Fitting a Helical Minibinder to a DUF2577 Domain-Containing Protein

An exposed, partly hydrophobic sheet poses a problem of fit: a binder must cover its nonpolar side chains while accommodating the charged and polar groups around them. Here the sheet belonged to a DUF2577 domain-containing protein from Eubacteriales, and the binder was a three-helix, 64-residue miniprotein. All structures and binding effects below were computed, not measured.

Target: MDQIIKQMALEAVIASAPTSVVFGTVVSVSPIQIRIDQKITLTSEFLVLARNVTNYKTTIKMDGETETDNASHTHKIKCNTEDGGTDTHNHTLNGYTEDAEAEHSHKISGEMNVTINNGLSVSDEVILLRVQGGQKYVVLDKVGKKDDSND

Starting binder: SPEEALERNADAFLEGMREARERVSDSRMRRILDIMREEAEEEPNPALREFNLETIERFERELQ

This is the structural model for those sequences.
Amino acid sequence: MDQIIKQMALEAVIASAPTSVVFGTVVSVSPIQIRIDQKITLTSEFLVLARNVTNYKTTIKMDGETETDNASHTHKIKCNTEDGGTDTHNHTLNGYTEDAEAEHSHKISGEMNVTINNGLSVSDEVILLRVQGGQKYVVLDKVGKKDDSND
Amino acid sequence: SPEEALERNADAFLEGMREARERVSDSRMRRILDIMREEAEEEPNPALREFNLETIERFERELQ
């Protein structure tokens, strides 16, 4: 009896199609279409996009100064964002100035409104969470690393 | 068998998450896991919910 009940419970879990991870490729953004295998391309009715794979606006606080150097050269910019309320969005911003012939540095300070352009583009690879037996896929994030914006 | 099928599902999940770990930053991985836990907690079937949560926890232990 206990063995039969355990077997039935395990079979019910399997029949419910446990949550799984899949990878996909964006094939269109308007309308949104994500291919997850050779035969399956998901459309918007099956997709839920997490905020971080959309374009969104936020405020960052910049407080930094370029490095100083002795000759005509670029400057590396070091800046840190503050946390934005409860959203856990912090970033390090890095960059370079244009060349100058004289030694100098620049202060960078203040708050700015930014748009984080992390929305999906054609050919992006994404990680998805398949839930509800494949009736819902949550797009969790883009995969891969960017040289100048990665934390 | 049912037990083997569930273990194959868990193994596939863990393999997918290990690939994701190599392709996203640690901070993004933590956010991904938060979303996964939220979705798993919303599962109305208690046996499935428990299985999904346990599978996520297995990956979290690998991170430590």

Each variant was made from and compared with the template, the best design so far.

1. P2A/R23K changed both ends of helix 1. P2 had touched target Q7, L10 and E11, while R23 had formed a salt bridge with target E125, touched V143 and made a backbone hydrogen bond to G144. Applied to the starting design, the pair favored predicted binding and gave the new template. A2 retained E11, and K23 lost the salt bridge but kept the other contacts and added target F23. Binder F13 gained target T19 and L129, and binder A20 gained I127, as the start of the helix shed contacts. Closer seating on the sheet may explain the gain, though neither change was isolated.

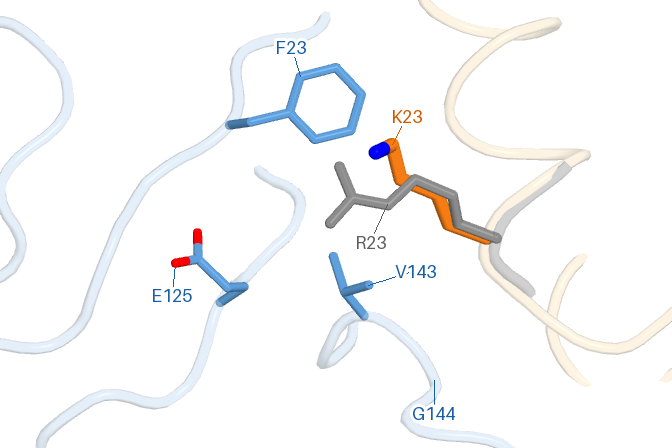
R23K beside target F23, E125, V143 and G144, with the old side chain gray, the new one orange and target residues blue. Here and below, any dashes link polar atoms that lie close in one sampled model; the description keeps to bonds found in a majority of the models.

2. F13D/E39D altered F13 in helix 1, which covered target T19, S20, V21 and L129, and E39 in helix 2, which touched target L129 and V138 and paired with K136. With these swapped in, the binder was predicted to be much weaker. No reliable complex emerged. Aspartate probably suited the nonpolar patch poorly at 13, and may have been too short at 39.

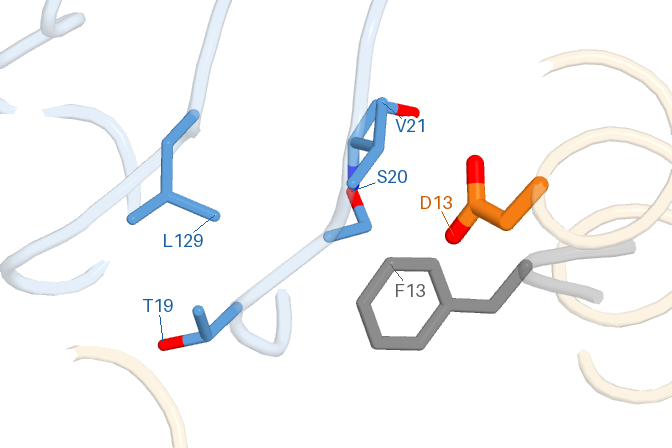
F13D with target T19, S20, V21 and L129.

3. A2M/I35A enlarged a residue touching target E11 and trimmed a helix 2 residue resting on target L140. Set against the template, this variant was a far weaker binder in the model. Its placement was uncertain. Uncovering L140 was a plausible cost, but the methionine could also have contributed.

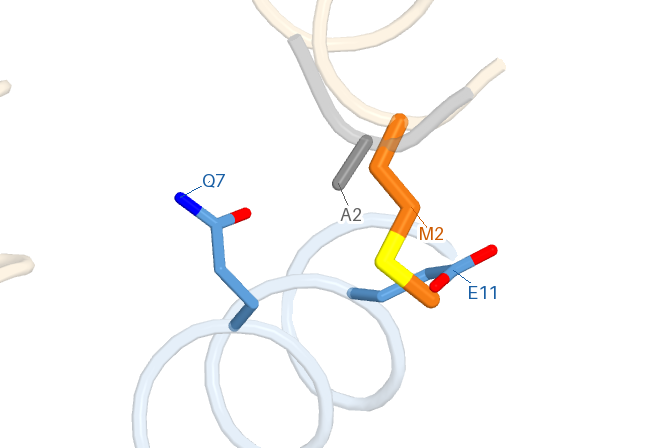
A2M, overlaid on the earlier design's pose, with target Q7 and E11.

4. N9M replaced a helix 1 asparagine lying against target P18. The variant was computed to be a much worse binder than the template. It found no dependable docking position, suggesting that this loop contact suited a compact polar side chain better than a longer hydrophobic one.

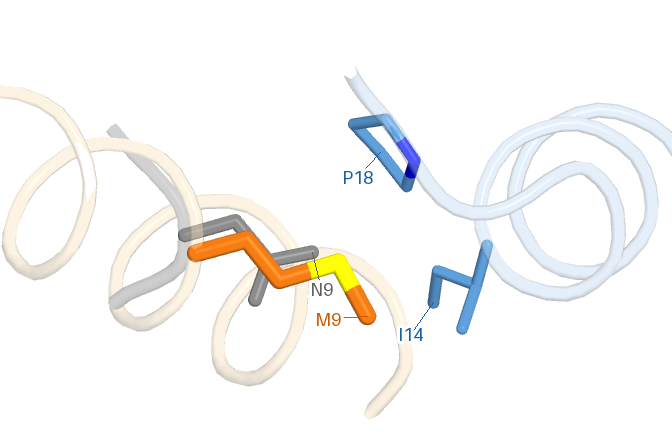
N9M with target I14 and P18.

5. R8A/A20V changed helix 1 at R8, which had no persistent target contact, and A20, which met target F23 and I127. The pair was expected to lower affinity sharply. V20 kept both partners, but binder F13 lost target L129 and binder L48 lost Q132, despite some gains elsewhere. Branched valine may have shifted the helix, or losing R8 may have affected the fold.

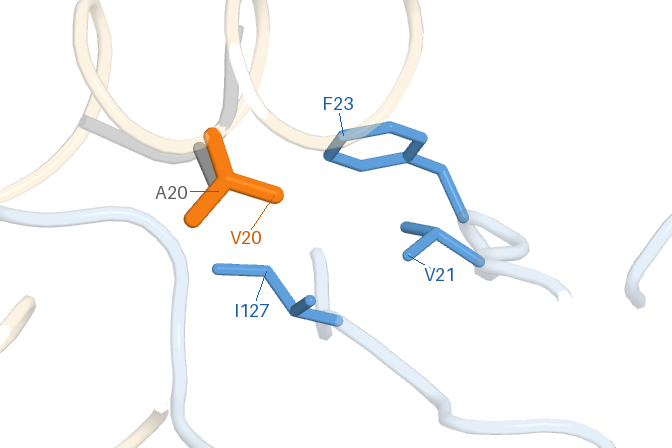
A20V with target V21, F23 and I127.

6. F13H/V24S changed the phenylalanine covering target T19, S20, V21 and L129, along with a loop valine grazing target I127, D141 and K142. The prediction came out far worse than for the template. The binding geometry was unresolved. Like aspartate, histidine may have been too polar at 13, although both were tried with a second change.

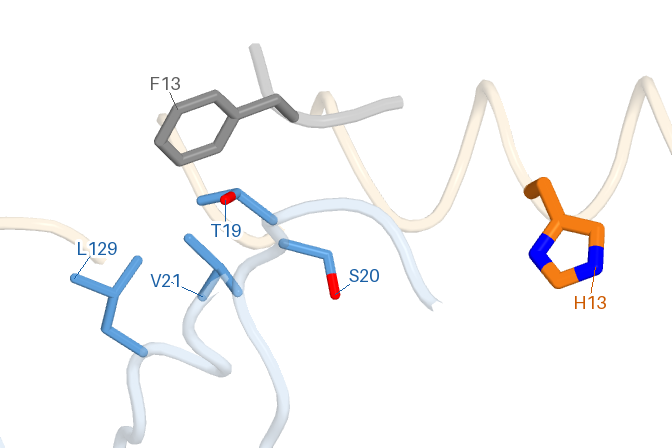
F13H, overlaid on the earlier design's pose, with target T19, S20, V21 and L129.

7. A5Y/R28K replaced a helix 1 alanine brushing target I14 and a helix 2 arginine paired with target D141. Applied to the template, the changes strongly disfavored predicted binding. No trustworthy arrangement was found. Tyrosine may have crowded the interface, or lysine may have lacked the reach and hydrogen-bonding geometry of arginine.

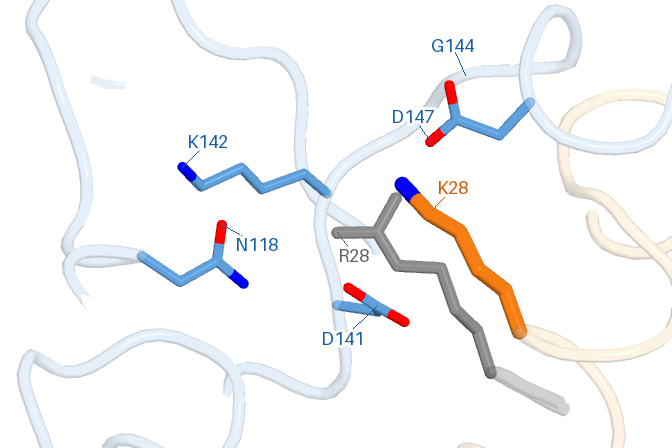
R28K with target N118, D141, K142, G144 and D147.

8. M17W/L48Y put aromatic rings in place of M17 in helix 1, lightly touching target V21, and L48 in helix 3, touching target Q132. The binder ended up much weaker in the prediction. It could not be placed with confidence, perhaps because one or both rings were too bulky.

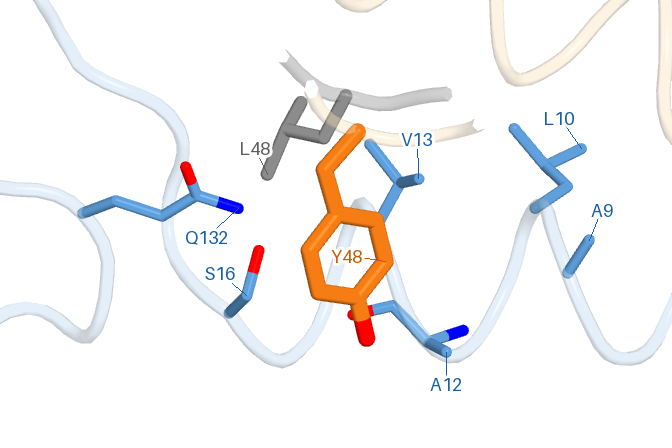
L48Y with target A9, L10, A12, V13, S16 and Q132.

9. A12E added a negative charge at a helix 1 position with no lasting target contact. Set against the template, the variant was a stronger predicted binder, and it became the template. E12 made no steady contact either, but binder N52 now touched and hydrogen-bonded to target T19. The benefit was presumably indirect.

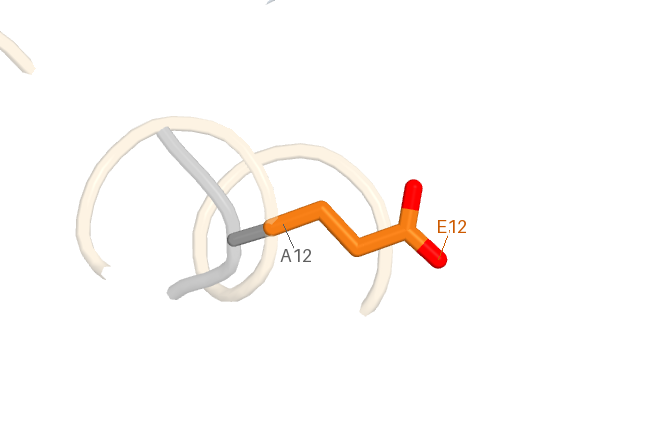
A12E, with no target residue close enough to draw.

10. N45H changed a loop residue before helix 3 that made no steady target contact. The variant was computed to bind about as well as the template and was not kept. Histidine likewise stayed unengaged, which probably explained the tolerance.

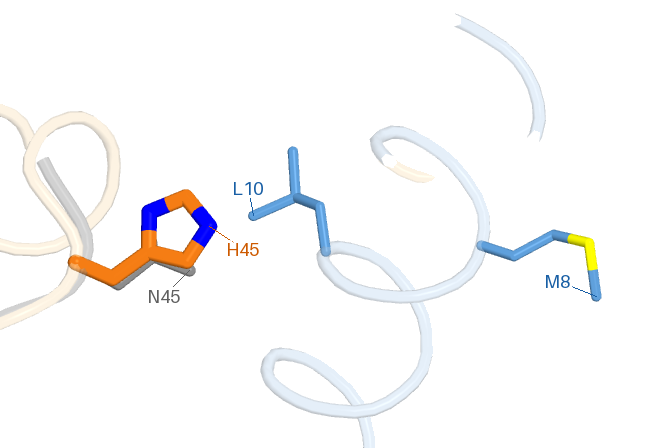
N45H with target M8 and L10.

11. M36I replaced the helix 2 methionine lying across target L129 and L140. It was expected to leave affinity essentially intact and was not adopted. Isoleucine met both leucines, suggesting that either hydrophobic shape could serve. Binder M17 gained target V21, while binder F13 lost L129 and binder N52 lost T19.

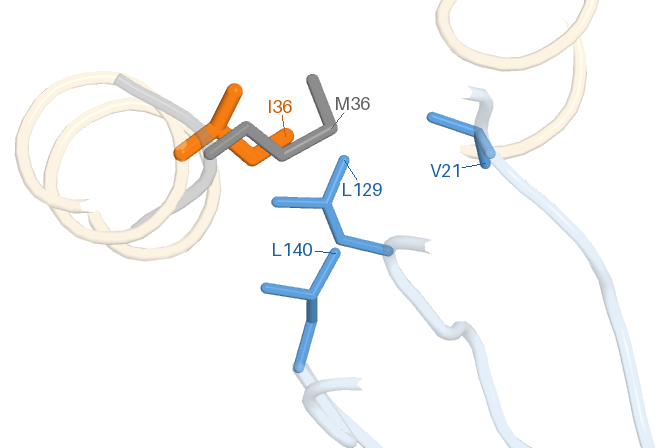
M36I with target V21, L129 and L140.

12. E54R reversed a charge in helix 3, at a position without steady target contact. The predicted result was far worse than the template's. R54 was also unengaged; binder F13 and L48 lost target L129 and Q132, respectively, while binder L6 and M17 gained contacts. These shifts did not clearly explain so large an effect.

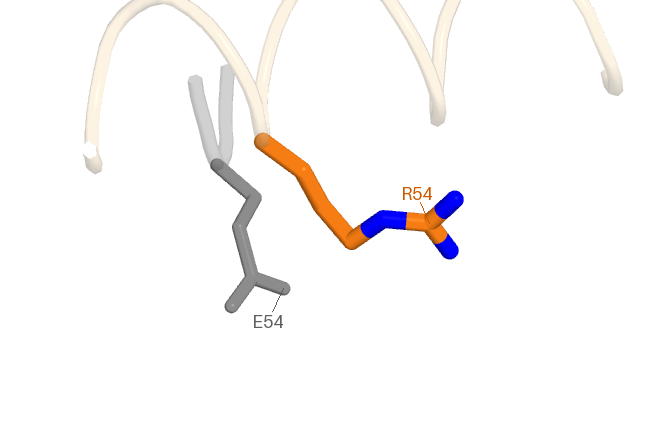
E54R, with no target residue close enough to draw.

13. D34A removed a helix 2 charge that had no regular target partner. Applied to the template, it was roughly neutral for predicted binding and was set aside. Alanine gained no partner, and binder N52 again lost target T19, suggesting that this hydrogen bond was dispensable.

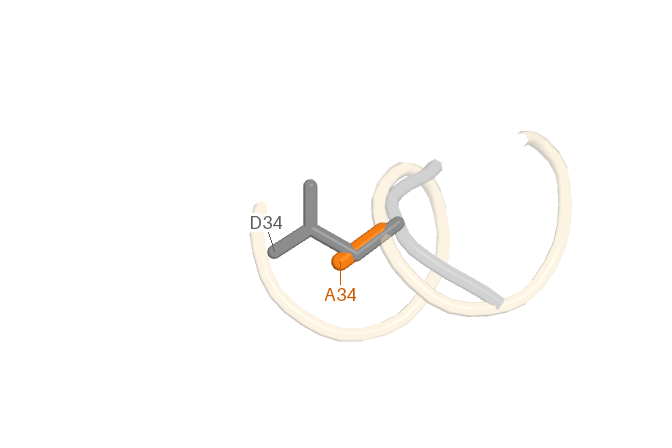
D34A, with no target residue close enough to draw.

14. E42K/N45H changed E42 in helix 2, which skimmed target K136, and the unengaged loop residue N45. With both swapped in, the binder was predicted to bind much like the template, which stayed in place. K42 brought a like charge near K136, and binder N52 lost target T19. Flexible lysines at the rim may have repelled each other only weakly.

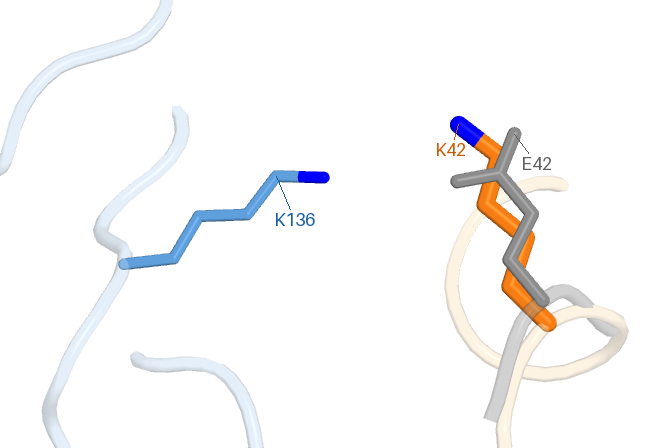
E42K with target K136.

15. E22A shortened a helix 1 glutamate in marginal contact with target K146. Set against the template, the variant was an approximately equivalent binder in the model and was not retained. The contact disappeared, so it had probably contributed little.

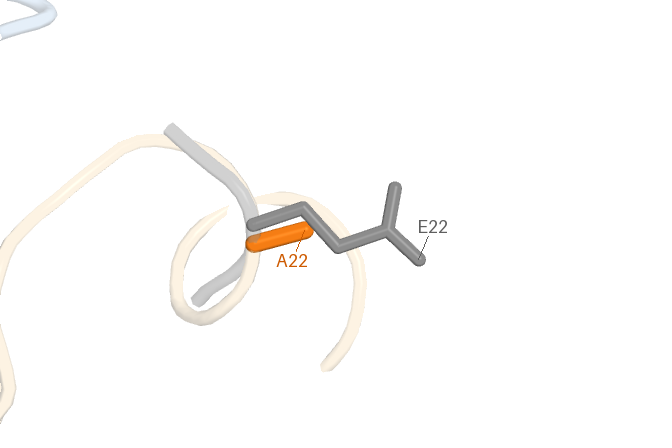
E22A, with no target residue close enough to draw.

16. S27R replaced a serine near the start of helix 2 that had no stable target contact. The variant was computed to be about as good a binder as the template and was not carried forward. Arginine found no lasting partner, so its charge apparently added little.

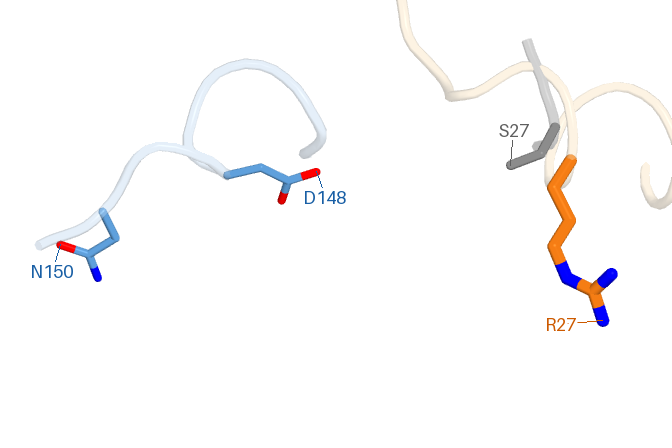
S27R with target D148 and N150.

17. G16W introduced a large ring where helix 1 passed just over target V21 and F23. It was expected to reduce affinity greatly. No credible bound structure resulted. Glycine had probably allowed a close approach that tryptophan blocked.

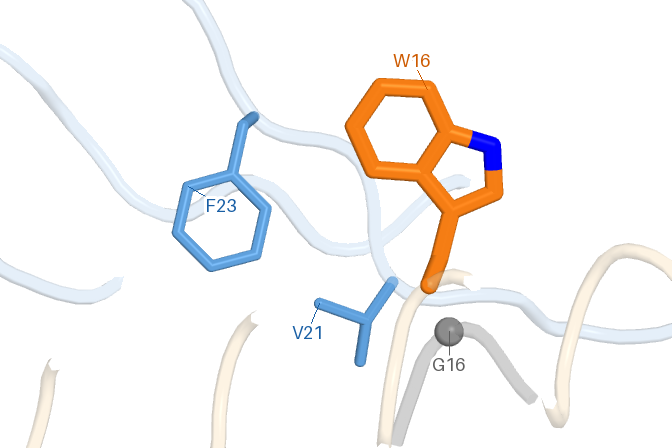
G16W with target V21 and F23.

18. K23I/R28N replaced K23, which touched target F23 and V143 and bonded through its backbone to G144, and R28, the partner of target D141. The prediction was far worse than for the template. The docking was indeterminate. Asparagine could not supply the salt bridge, and branched isoleucine may have disturbed the end of helix 1; their effects were not separated.

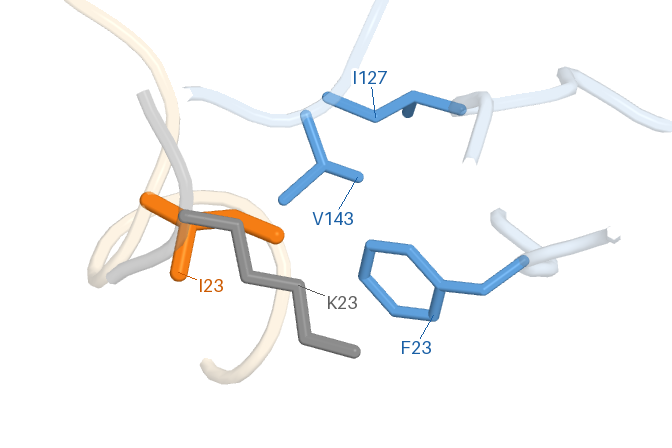
K23I with target F23, I127 and V143.

The best design was variant 9, carrying P2A/A12E/R23K. It was predicted to bind far better than the start, with a confidently modelled interface.

Final binder: SAEEALERNADEFLEGMREAREKVSDSRMRRILDIMREEAEEEPNPALREFNLETIERFERELQ

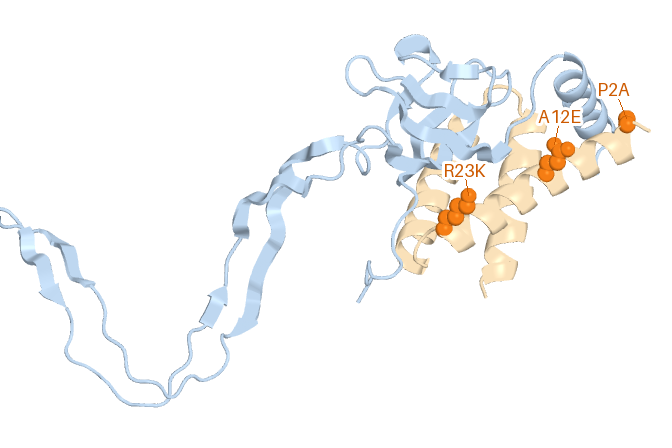
The final complex, with the target pale blue, the binder pale orange and side chains that differ from the start as orange spheres.

The predictions favored nonpolar cover for the target's sheet: binder F13 over V21 and L129, I32 and I35 against L140, and methionine or isoleucine at 36 across L129 and L140. Small residues at binder 16 and 20 appeared to suit the close approach to target F23. Around this core, the favored design placed N9 against target P18, K23 along F23 and V143, R28 with D141, and E39 with K136. It also held glutamates at 12 and 54, whose benefit the contacts left unexplained.

The predictions argued against tryptophan at binder 16, methionine at 9 and arginine at 54. Evidence from paired changes also cautioned against polar residues at 13, replacing R28, trimming I35 and adding bulk where the helices met the target. Peripheral positions 22, 27, 34, 42 and 45 accepted the changes tried, with little predicted gain or loss.